The starting design is a 66-residue minibinder that lays its second helix against its target, an HTH HARE-type domain-containing protein from Eubacteriales. All structures and binding effects described here, however plausible, are computed predictions and not measurements.

Target sequence: MHLYFHTNTEMALYYIKALLRDGDEHPMSEIYDYVMENCKGHAVMGEPMRATVISSALWRLANTDGSGYCRLRRGVYQMGDPKKTMKETPSLYERAIRIVSRAERELAGSFYVNLDQGMDLKTSIEAQKTGREVLDKLGQIKAELAAMHQEFTNEMECGQDQRSGMSMEL

Starting binder sequence: GIEFSFDKKQMREVIQYVEQNPNVTRKELRDYQFEVQDEQAPNYTEIVVEDSDSIADTIRKIRQQL

Backbone model:
């Protein structure tokens, strides 16, 4: 698909949304780096992308009702409705799962980039095998974290209903 | 360069961060500057940090606006 943008704001919004689609927290410095890298070498109306354009686009997203994006705290943005996102502070398990998911995406992308950089066939095959093994292990870690999260959530709900003490077995 | 928009309170916050964190890297400082700038400041000054600026260069530029 060939992308065409009429303004730098439109381009910034496109790439901001692309990054935030994973549902994770994103610090503004990461968003800046992502947008700038994807806009490298492009000039809309003769003007290169600027940090102030990115900041304005983020402000617009976070302050437009129904946009589907929010500012969680100073310098941190996420896709989601703030009323539905993080109303409780559970969320060591949820944050851990998101961190592992981000690692999976970045690692998978890195294996394909290395192939483009002229790696010989034998080295490429070994890198792919290692990459698959690492991604499988990250998937296992995510599954374990999800199970722990479910157990923790069940214990909190059960304990709340019964007025019982805290479960230490989570 | 990156254009940061700070008011005087934010400028002092960035300077204080460097003073309290003597081992800060250029990347950590940049990340913090983005965090601090995300506060909407009504009376900001634009400070341009170049890729070639050291931490000391950045702090000098900020102090010049105070």
């Amino acid at each position: 698909m060939h992308l065409y943008f009429h303004t730098n704001t439109e381009m910034a919004l496109y790439y901001i949304k692309a990054l935030l689609r994973d549902g994770d927290e994103h610090p503004m410095s990461e968003i800046y780096d992502y947008v700038m890298e994807n806009c490298k070498g492009h000039a809309v109306m003769g003007e290169p992308m600027r940090a102030t354009v990115i900041s304005s686009a983020l402000w617009r997203l976070a302050n437009t009702d129904g946009s589907g994006y929010c500012r969680l705290r100073r310098g941190v943005y996420q896709m989601g409705d703030p009323k539905k996102t993080m109303k409780e502070t559970p969320s060591l398990y949820e944050r851990a799962i998101r961190i592992v998911s981000r690692a999976e995406r970045e690692l998978a992308g890195s294996f394909y980039v290395n192939l483009d950089q002229g790696m010989d066939l034998k080295t490429s095959i070994e890198a792919q095998k290692t990459g698959r093994e690492v991604l499988d292990k990250l998937g296992q870690i995510k599954a374990e974290l999800a199970a722990m999260h479910q157990e923790f959530t069940n214990e909190m709900e059960c304990g709340q209903d019964q007025r019982s003490g805290m479960s230490m077995e989570l | 360069g990156i254009e940061f928009s700070f008011d005087k309170k934010q400028m002092r916050e960035v300077i204080q961060y460097v003073e309290q964190n003597p081992n800060v890297t250029r990347k950590e400082l940049r990340d913090y500057q983005f965090e601090v700038q995300d506060e909407q400041a009504p009376n900001y000054t634009e400070i341009v940090v170049e890729d070639s600026d050291s931490i000391a260069d950045t702090i000098r530029k900020i102090r010049q606006q105070l």

On the binder's second helix, Phe34 rests against target Met28, Ser29 and Tyr32, while Arg30 pairs with target Asp33 and Asp31 hydrogen-bonds to target Ser29. Farther along, binder Asp38 reaches target Arg71 and Tyr77, and Gln40, in the following loop, meets target Trp59. Three binder glutamates, Glu13, Glu35 and Glu39, form salt bridges with Arg74 in a target loop. From the binder's strands, Ile2 contacts target Tyr32, and Glu3 and Glu46 pair with target Arg50.

Each substitution is made in the best design so far, initially the starting design, and is judged against it.

## Design 1: S5P

S5P puts proline in the binder's first strand, replacing a serine with no consistent target contact. Assuming the binder acquires this substitution, the complex is predicted to be much less stable.

The variant has no reliable modelled position on the target. Proline lacks a backbone amide hydrogen and restricts backbone rotation, so it probably disturbs the strand that carries binder Ile2 and Glu3. Ser5 is retained.

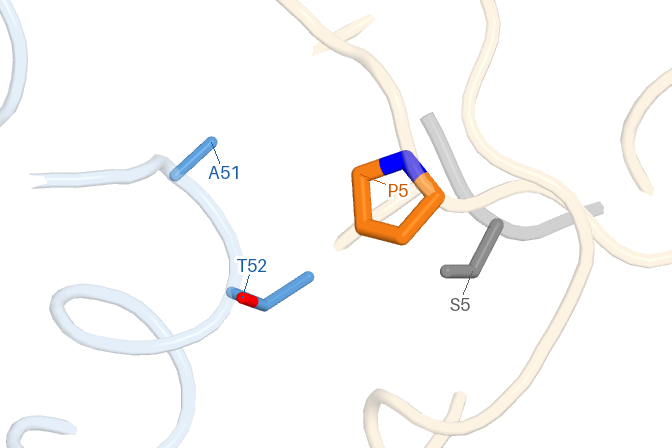
S5P near target Ala51 and Thr52, with the old side chain in gray, the new one in orange and the target's residues in blue. Only one of the repeated predictions is pictured each time, with dashes for its possible hydrogen bonds; some don't hold up in repeat predictions, and the text doesn't count them.

## Design 2: I2Y

Binder Ile2 lies against target Tyr32, and I2Y exchanges its branched aliphatic side chain for an aromatic one. In the prediction, this mutant looks like a step backward.

Its placement is too uncertain to assign contacts to Tyr2. A larger ring with a polar hydroxyl may fit beside the target's tyrosine less easily than isoleucine does. The starting design remains the best so far.

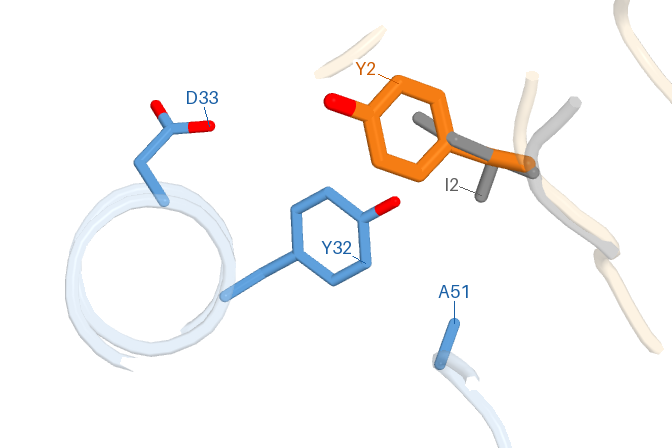
I2Y, overlaid on the earlier design's pose, with target Tyr32, Asp33 and Ala51.

## Design 3: V36E

V36E introduces a negative charge into the binder's second helix, where Val36 only grazes target Arg74. At a glance, the substitution seems to hurt predicted binding severely.

No dependable bound arrangement emerges. Although an acid near an arginine might seem attractive, valine may provide nonpolar packing that helps position this helix, and glutamate would be a poor replacement in that role. The substitution is dropped.

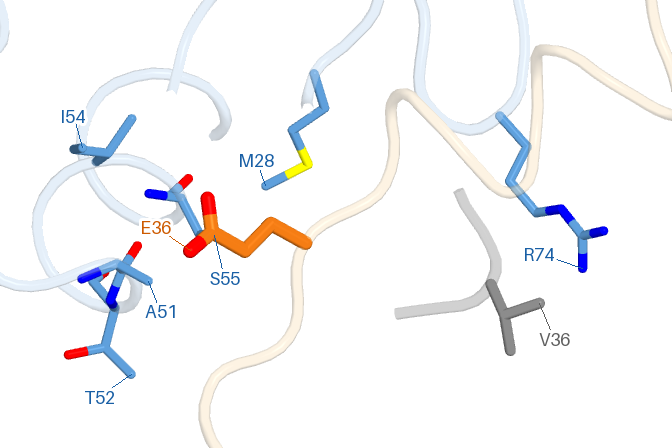
V36E, overlaid on the earlier design's pose, with target residues including Met28, Ser55 and Arg74.

## Design 4: D38S

D38S replaces binder Asp38 with a smaller, neutral residue. The aspartate forms a salt bridge and a backbone hydrogen bond with target Arg71, hydrogen-bonds to target Tyr77 and the backbone of Gly75, and nestles among target Met28, Arg74, Gly75 and Tyr77. The computed verdict is that binding worsens.

The contacts of Ser38 cannot be assigned with confidence. A hydroxyl can hydrogen-bond, but it cannot form a salt bridge and probably satisfies fewer partners than the carboxylate. Asp38 stays.

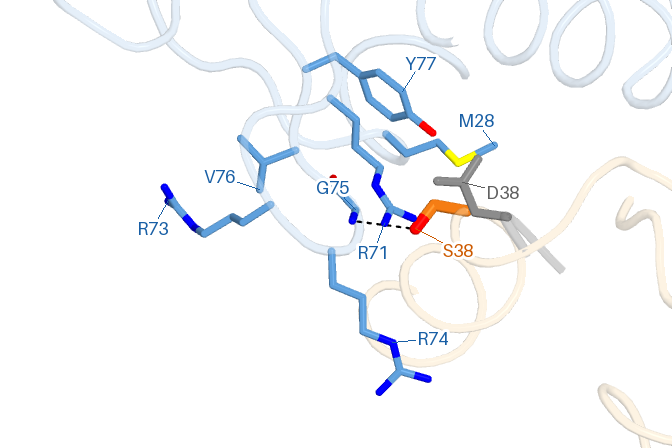
D38S among target residues including Met28, Arg71, Gly75 and Tyr77.

## Design 5: E39Y

Binder Glu39, at the end of the second helix, lies against target Arg74 and forms a salt bridge with it. E39Y puts a neutral aromatic ring there. With this substitution, the complex is expected to be less stable.

How the variant docks is unresolved. Tyrosine can stack against arginine, but that possibility apparently does not make up for the lost charge pairing. The starting design is kept.

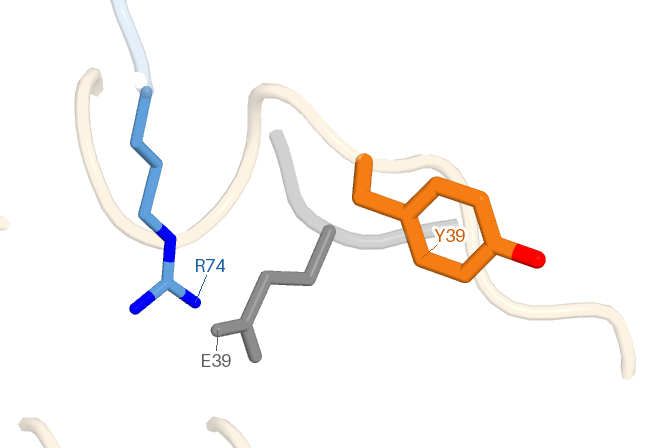
E39Y beside target Arg74.

## Design 6: E39R

E39R reverses the charge of the same binder glutamate, the salt-bridge partner of target Arg74. As modelled, the mutant looks like a large step backward.

There is no trustworthy picture of its interface. The likely cause is that attraction to the target's arginine becomes repulsion, which would explain why this change costs more than neutral tyrosine does. It is not carried forward.

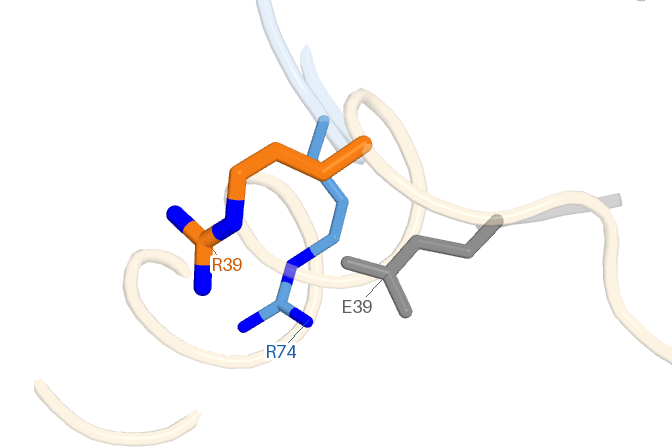
E39R, overlaid on the earlier design's pose, with target Arg74.

## Design 7: D38L

D38L returns to the binder aspartate that links target Arg71, Gly75 and Tyr77 and touches target Met28. Leucine branches at the same point as aspartate but is nonpolar. On a quick reading of the prediction, it seems to hurt binding greatly.

The variant cannot be placed reliably. Leucine would cover charged and polar target groups while offering them no side-chain hydrogen bonds, which may be why it fares worse than the small, polar serine. Asp38 is again retained.

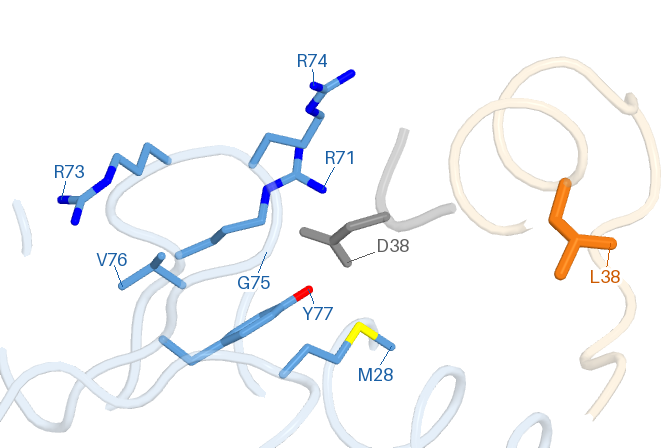
D38L, overlaid on the earlier design's pose, with target residues including Met28, Arg71, Gly75 and Tyr77.

## Design 8: V36Q

V36Q replaces binder Val36, which makes only glancing contact with target Arg74, with a polar but uncharged side chain. The verdict on predicted binding is that it worsens sharply.

Here too the bound arrangement is uncertain. Since glutamine and glutamate both fare very poorly, negative charge alone is unlikely to be the cause. The loss of a compact nonpolar side chain fits both results, and Val36 stays.

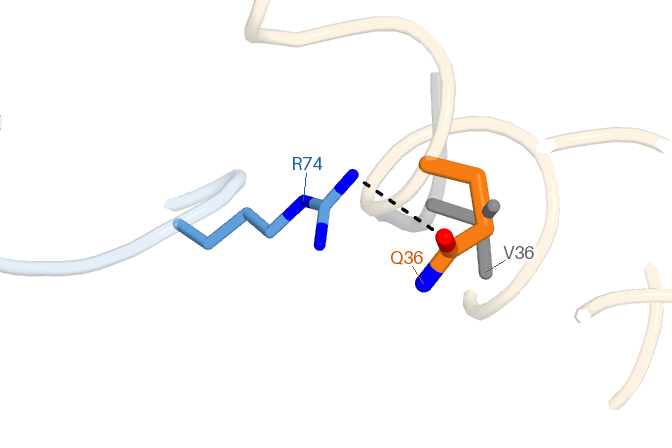
V36Q beside target Arg74.

## Design 9: V36L

V36L keeps binder position 36 nonpolar but enlarges the side chain that brushes target Arg74. If the binder takes this substitution, the complex is predicted to lose stability.

No firm contacts can be given for Leu36. The penalty is smaller than for the polar replacements, suggesting that hydrophobicity matters here and that valine's size or shape matters as well. The starting design is still the best so far.

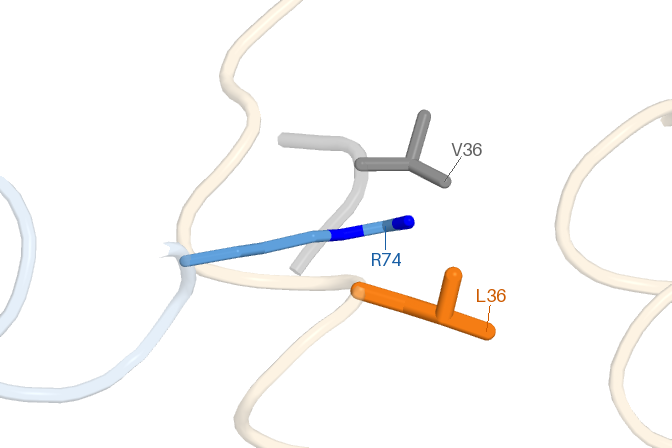
V36L beside target Arg74.

## Design 10: E3D

Binder Glu3, in the first strand, forms a salt bridge with target Arg50. E3D preserves the charge and shortens the side chain by one methylene group. For predicted binding, the mutant looks like a wash.

Asp3 keeps the salt bridge and adds hydrogen bonds to target Thr52 and the backbone of target Ala51. These bring no evident benefit, perhaps because they merely replace bonds to water. Glu3 is retained.

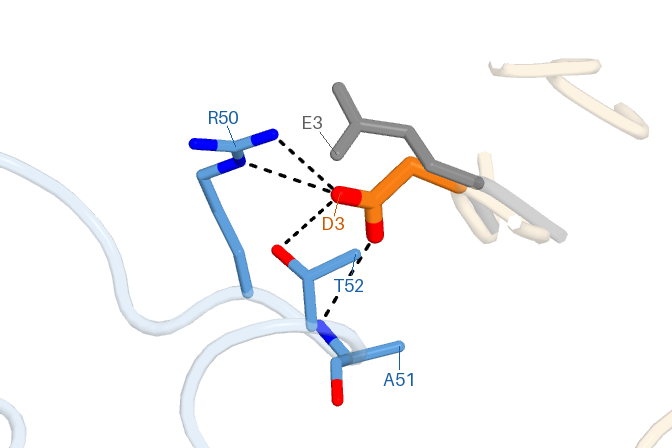
E3D with target Arg50, Ala51 and Thr52.

## Design 11: E39D

E39D applies the same shortening to binder Glu39, which both leans on target Arg74 and pairs with its charge. In brief, the substitution seems to help predicted binding.

Asp39 keeps the salt bridge but no longer presses against the arginine. Binder Val36 now makes closer contact with target Arg74, while binder Glu35 loses its salt bridge to that residue. The shorter acid may let the arginine settle more snugly against the helix. Together with the tyrosine and arginine variants, this suggests that position 39 favors a negative charge with a short reach. The E39D variant becomes the best design so far.

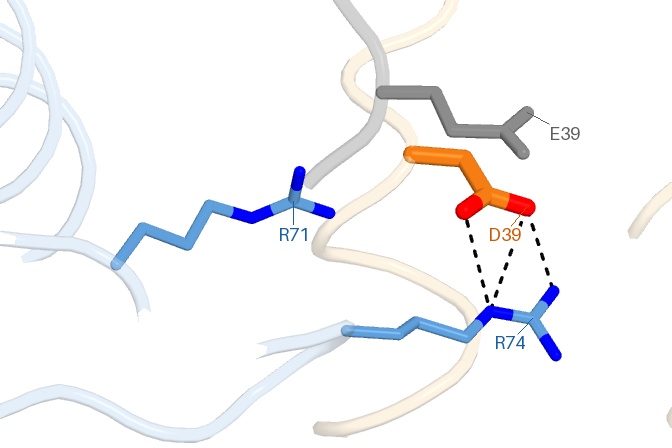
E39D with target Arg71 and Arg74.

## Design 12: S5P

S5P is now made in the binder carrying Asp39, where Ser5 lightly touches target Thr52. The computed verdict is much weaker binding.

Once again, no convincing docked structure results. The same outcome in two backgrounds supports the inference that proline disrupts the strand itself. The best design so far keeps Ser5 and carries E39D alone.

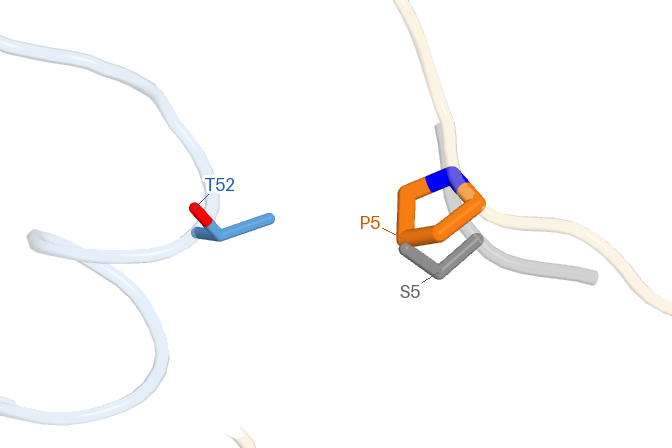
S5P beside target Thr52.

## Design 13: Q37M

Binder Gln37, in the second helix, only just reaches target Ser55. Q37M exchanges it for a flexible, nonpolar side chain of similar length. Assuming the binder acquires this substitution, the complex is predicted to be much more stable.

Met37 settles against target Ala51 and Thr52, and binder Gln40 gains a hydrogen bond to target Ser55. Alanine and threonine each offer a methyl group, a surface that methionine can cover without the cost of stripping water from an amide. This packing, with the accompanying hydrogen bond, probably explains the gain. Q37M joins E39D in the best design so far.

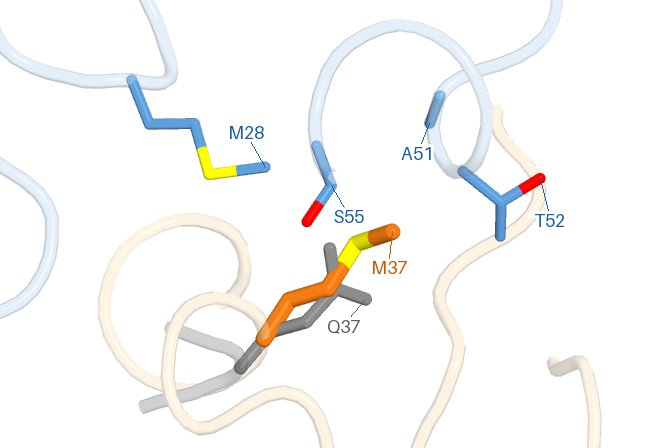
Q37M with target Met28, Ala51, Thr52 and Ser55.

## Design 14: E13Y

Glu13 reaches from the binder's first helix to form a salt bridge with target Arg74, and E13Y replaces it with tyrosine. Judged by the prediction, the mutant looks like a major step backward.

Its position on the target is no longer well defined. As at position 39, an aromatic ring appears to be a poor substitute for an acid beside this arginine, although added bulk may contribute along with the lost charge. Glu13 stays.

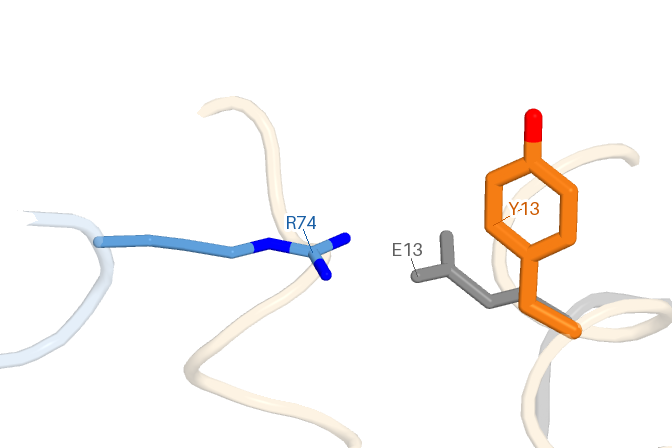
E13Y, overlaid on the earlier design's pose, with target Arg74.

## Design 15: F34Y

F34Y adds a single hydroxyl to binder Phe34, whose ring lies against target Met28, Ser29 and Tyr32. In short, the substitution seems to hurt modelled binding badly.

Tyr34 touches the same target residues, but binder Ile2 loses its contact with target Tyr32, and binder Met37 loses its packing against target Ala51 and Thr52. The hydroxyl may need room or water that this site cannot provide without shifting the surfaces apart. A substitution can thus preserve its own contacts while disrupting those of its neighbors. Phe34 is retained.

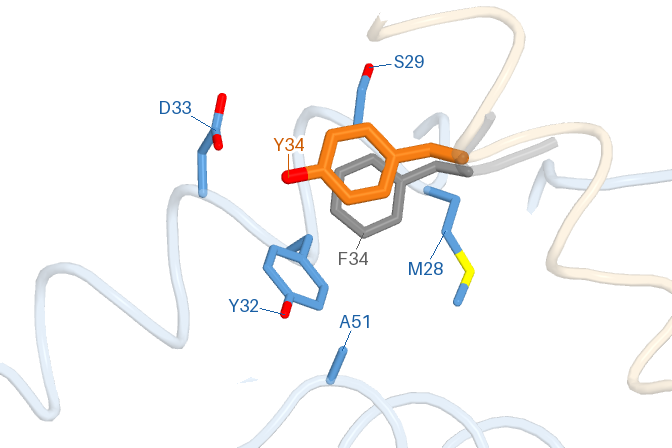
F34Y with target Met28, Ser29, Tyr32, Asp33 and Ala51.

## Design 16: E46R

Binder Glu46, in the second strand, forms a salt bridge with target Arg50, and E46R reverses its charge. The verdict is that predicted binding holds about steady.

Arg46 places a positive charge near the target's arginine, and binder Gln40 trades a hydrogen bond to target Ser55 for a packing contact. These contacts do not explain why so little changes, though water may screen the two flexible arginines. With no clear gain, the substitution is left out.

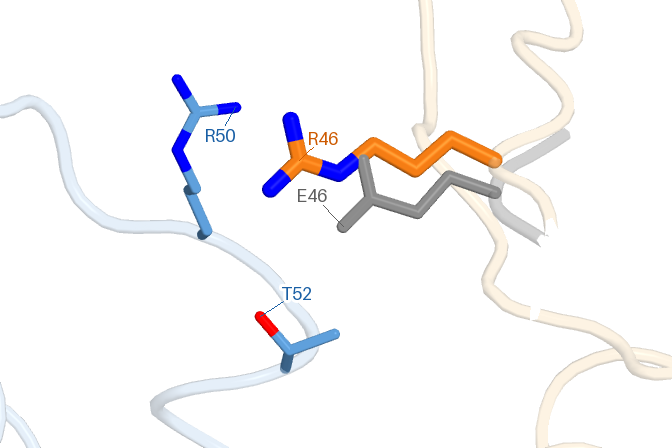
E46R with target Arg50 and Thr52.

## The resulting design and its interface

The best design overall is Q37M/E39D, which is predicted to bind far better than the starting design and has a confidently modelled interface.

Final binder sequence: GIEFSFDKKQMREVIQYVEQNPNVTRKELRDYQFEVMDDQAPNYTEIVVEDSDSIADTIRKIRQQL

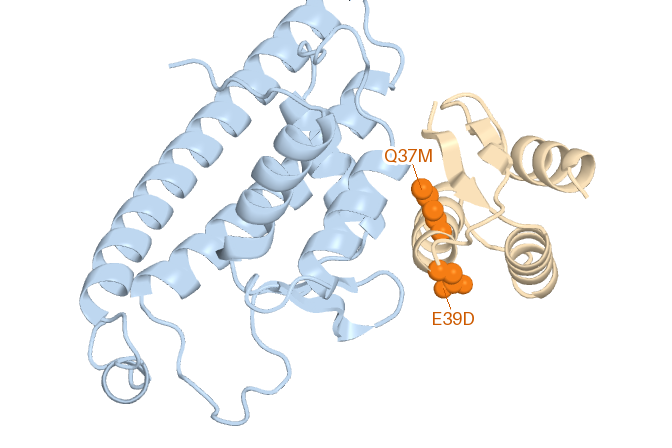
The whole final complex, with the target in pale blue, the binder in pale orange and the substituted side chains, Met37 and Asp39, as orange spheres.

The predictions favor a binder that presents acids to the target's Arg71 and Arg74. Binder position 38 is best served by aspartate, which pairs with target Arg71 and hydrogen-bonds to Gly75 and Tyr77. Around target Arg74, the preferred binder residues are glutamate at 13, the shorter aspartate at 39 and a compact, nonpolar valine at 36.

They also favor closely fitted nonpolar side chains on the target's helical surface: binder Phe34 against target Met28, Ser29 and Tyr32, binder Ile2 against target Tyr32, and binder Met37 against target Ala51 and Thr52. Binder Arg30, Asp31, Glu35 and Gln40 add further contacts, but their preferences are untested. Pairing with target Arg50 appears less important, since shortening binder Glu3 or reversing the charge of Glu46 changes little.

For predicted binding, the binder changes to avoid are removing the acids at 13, 38 or 39, putting tyrosine at 2 or 34, placing a larger or polar residue at 36, and introducing proline at 5 in the first strand.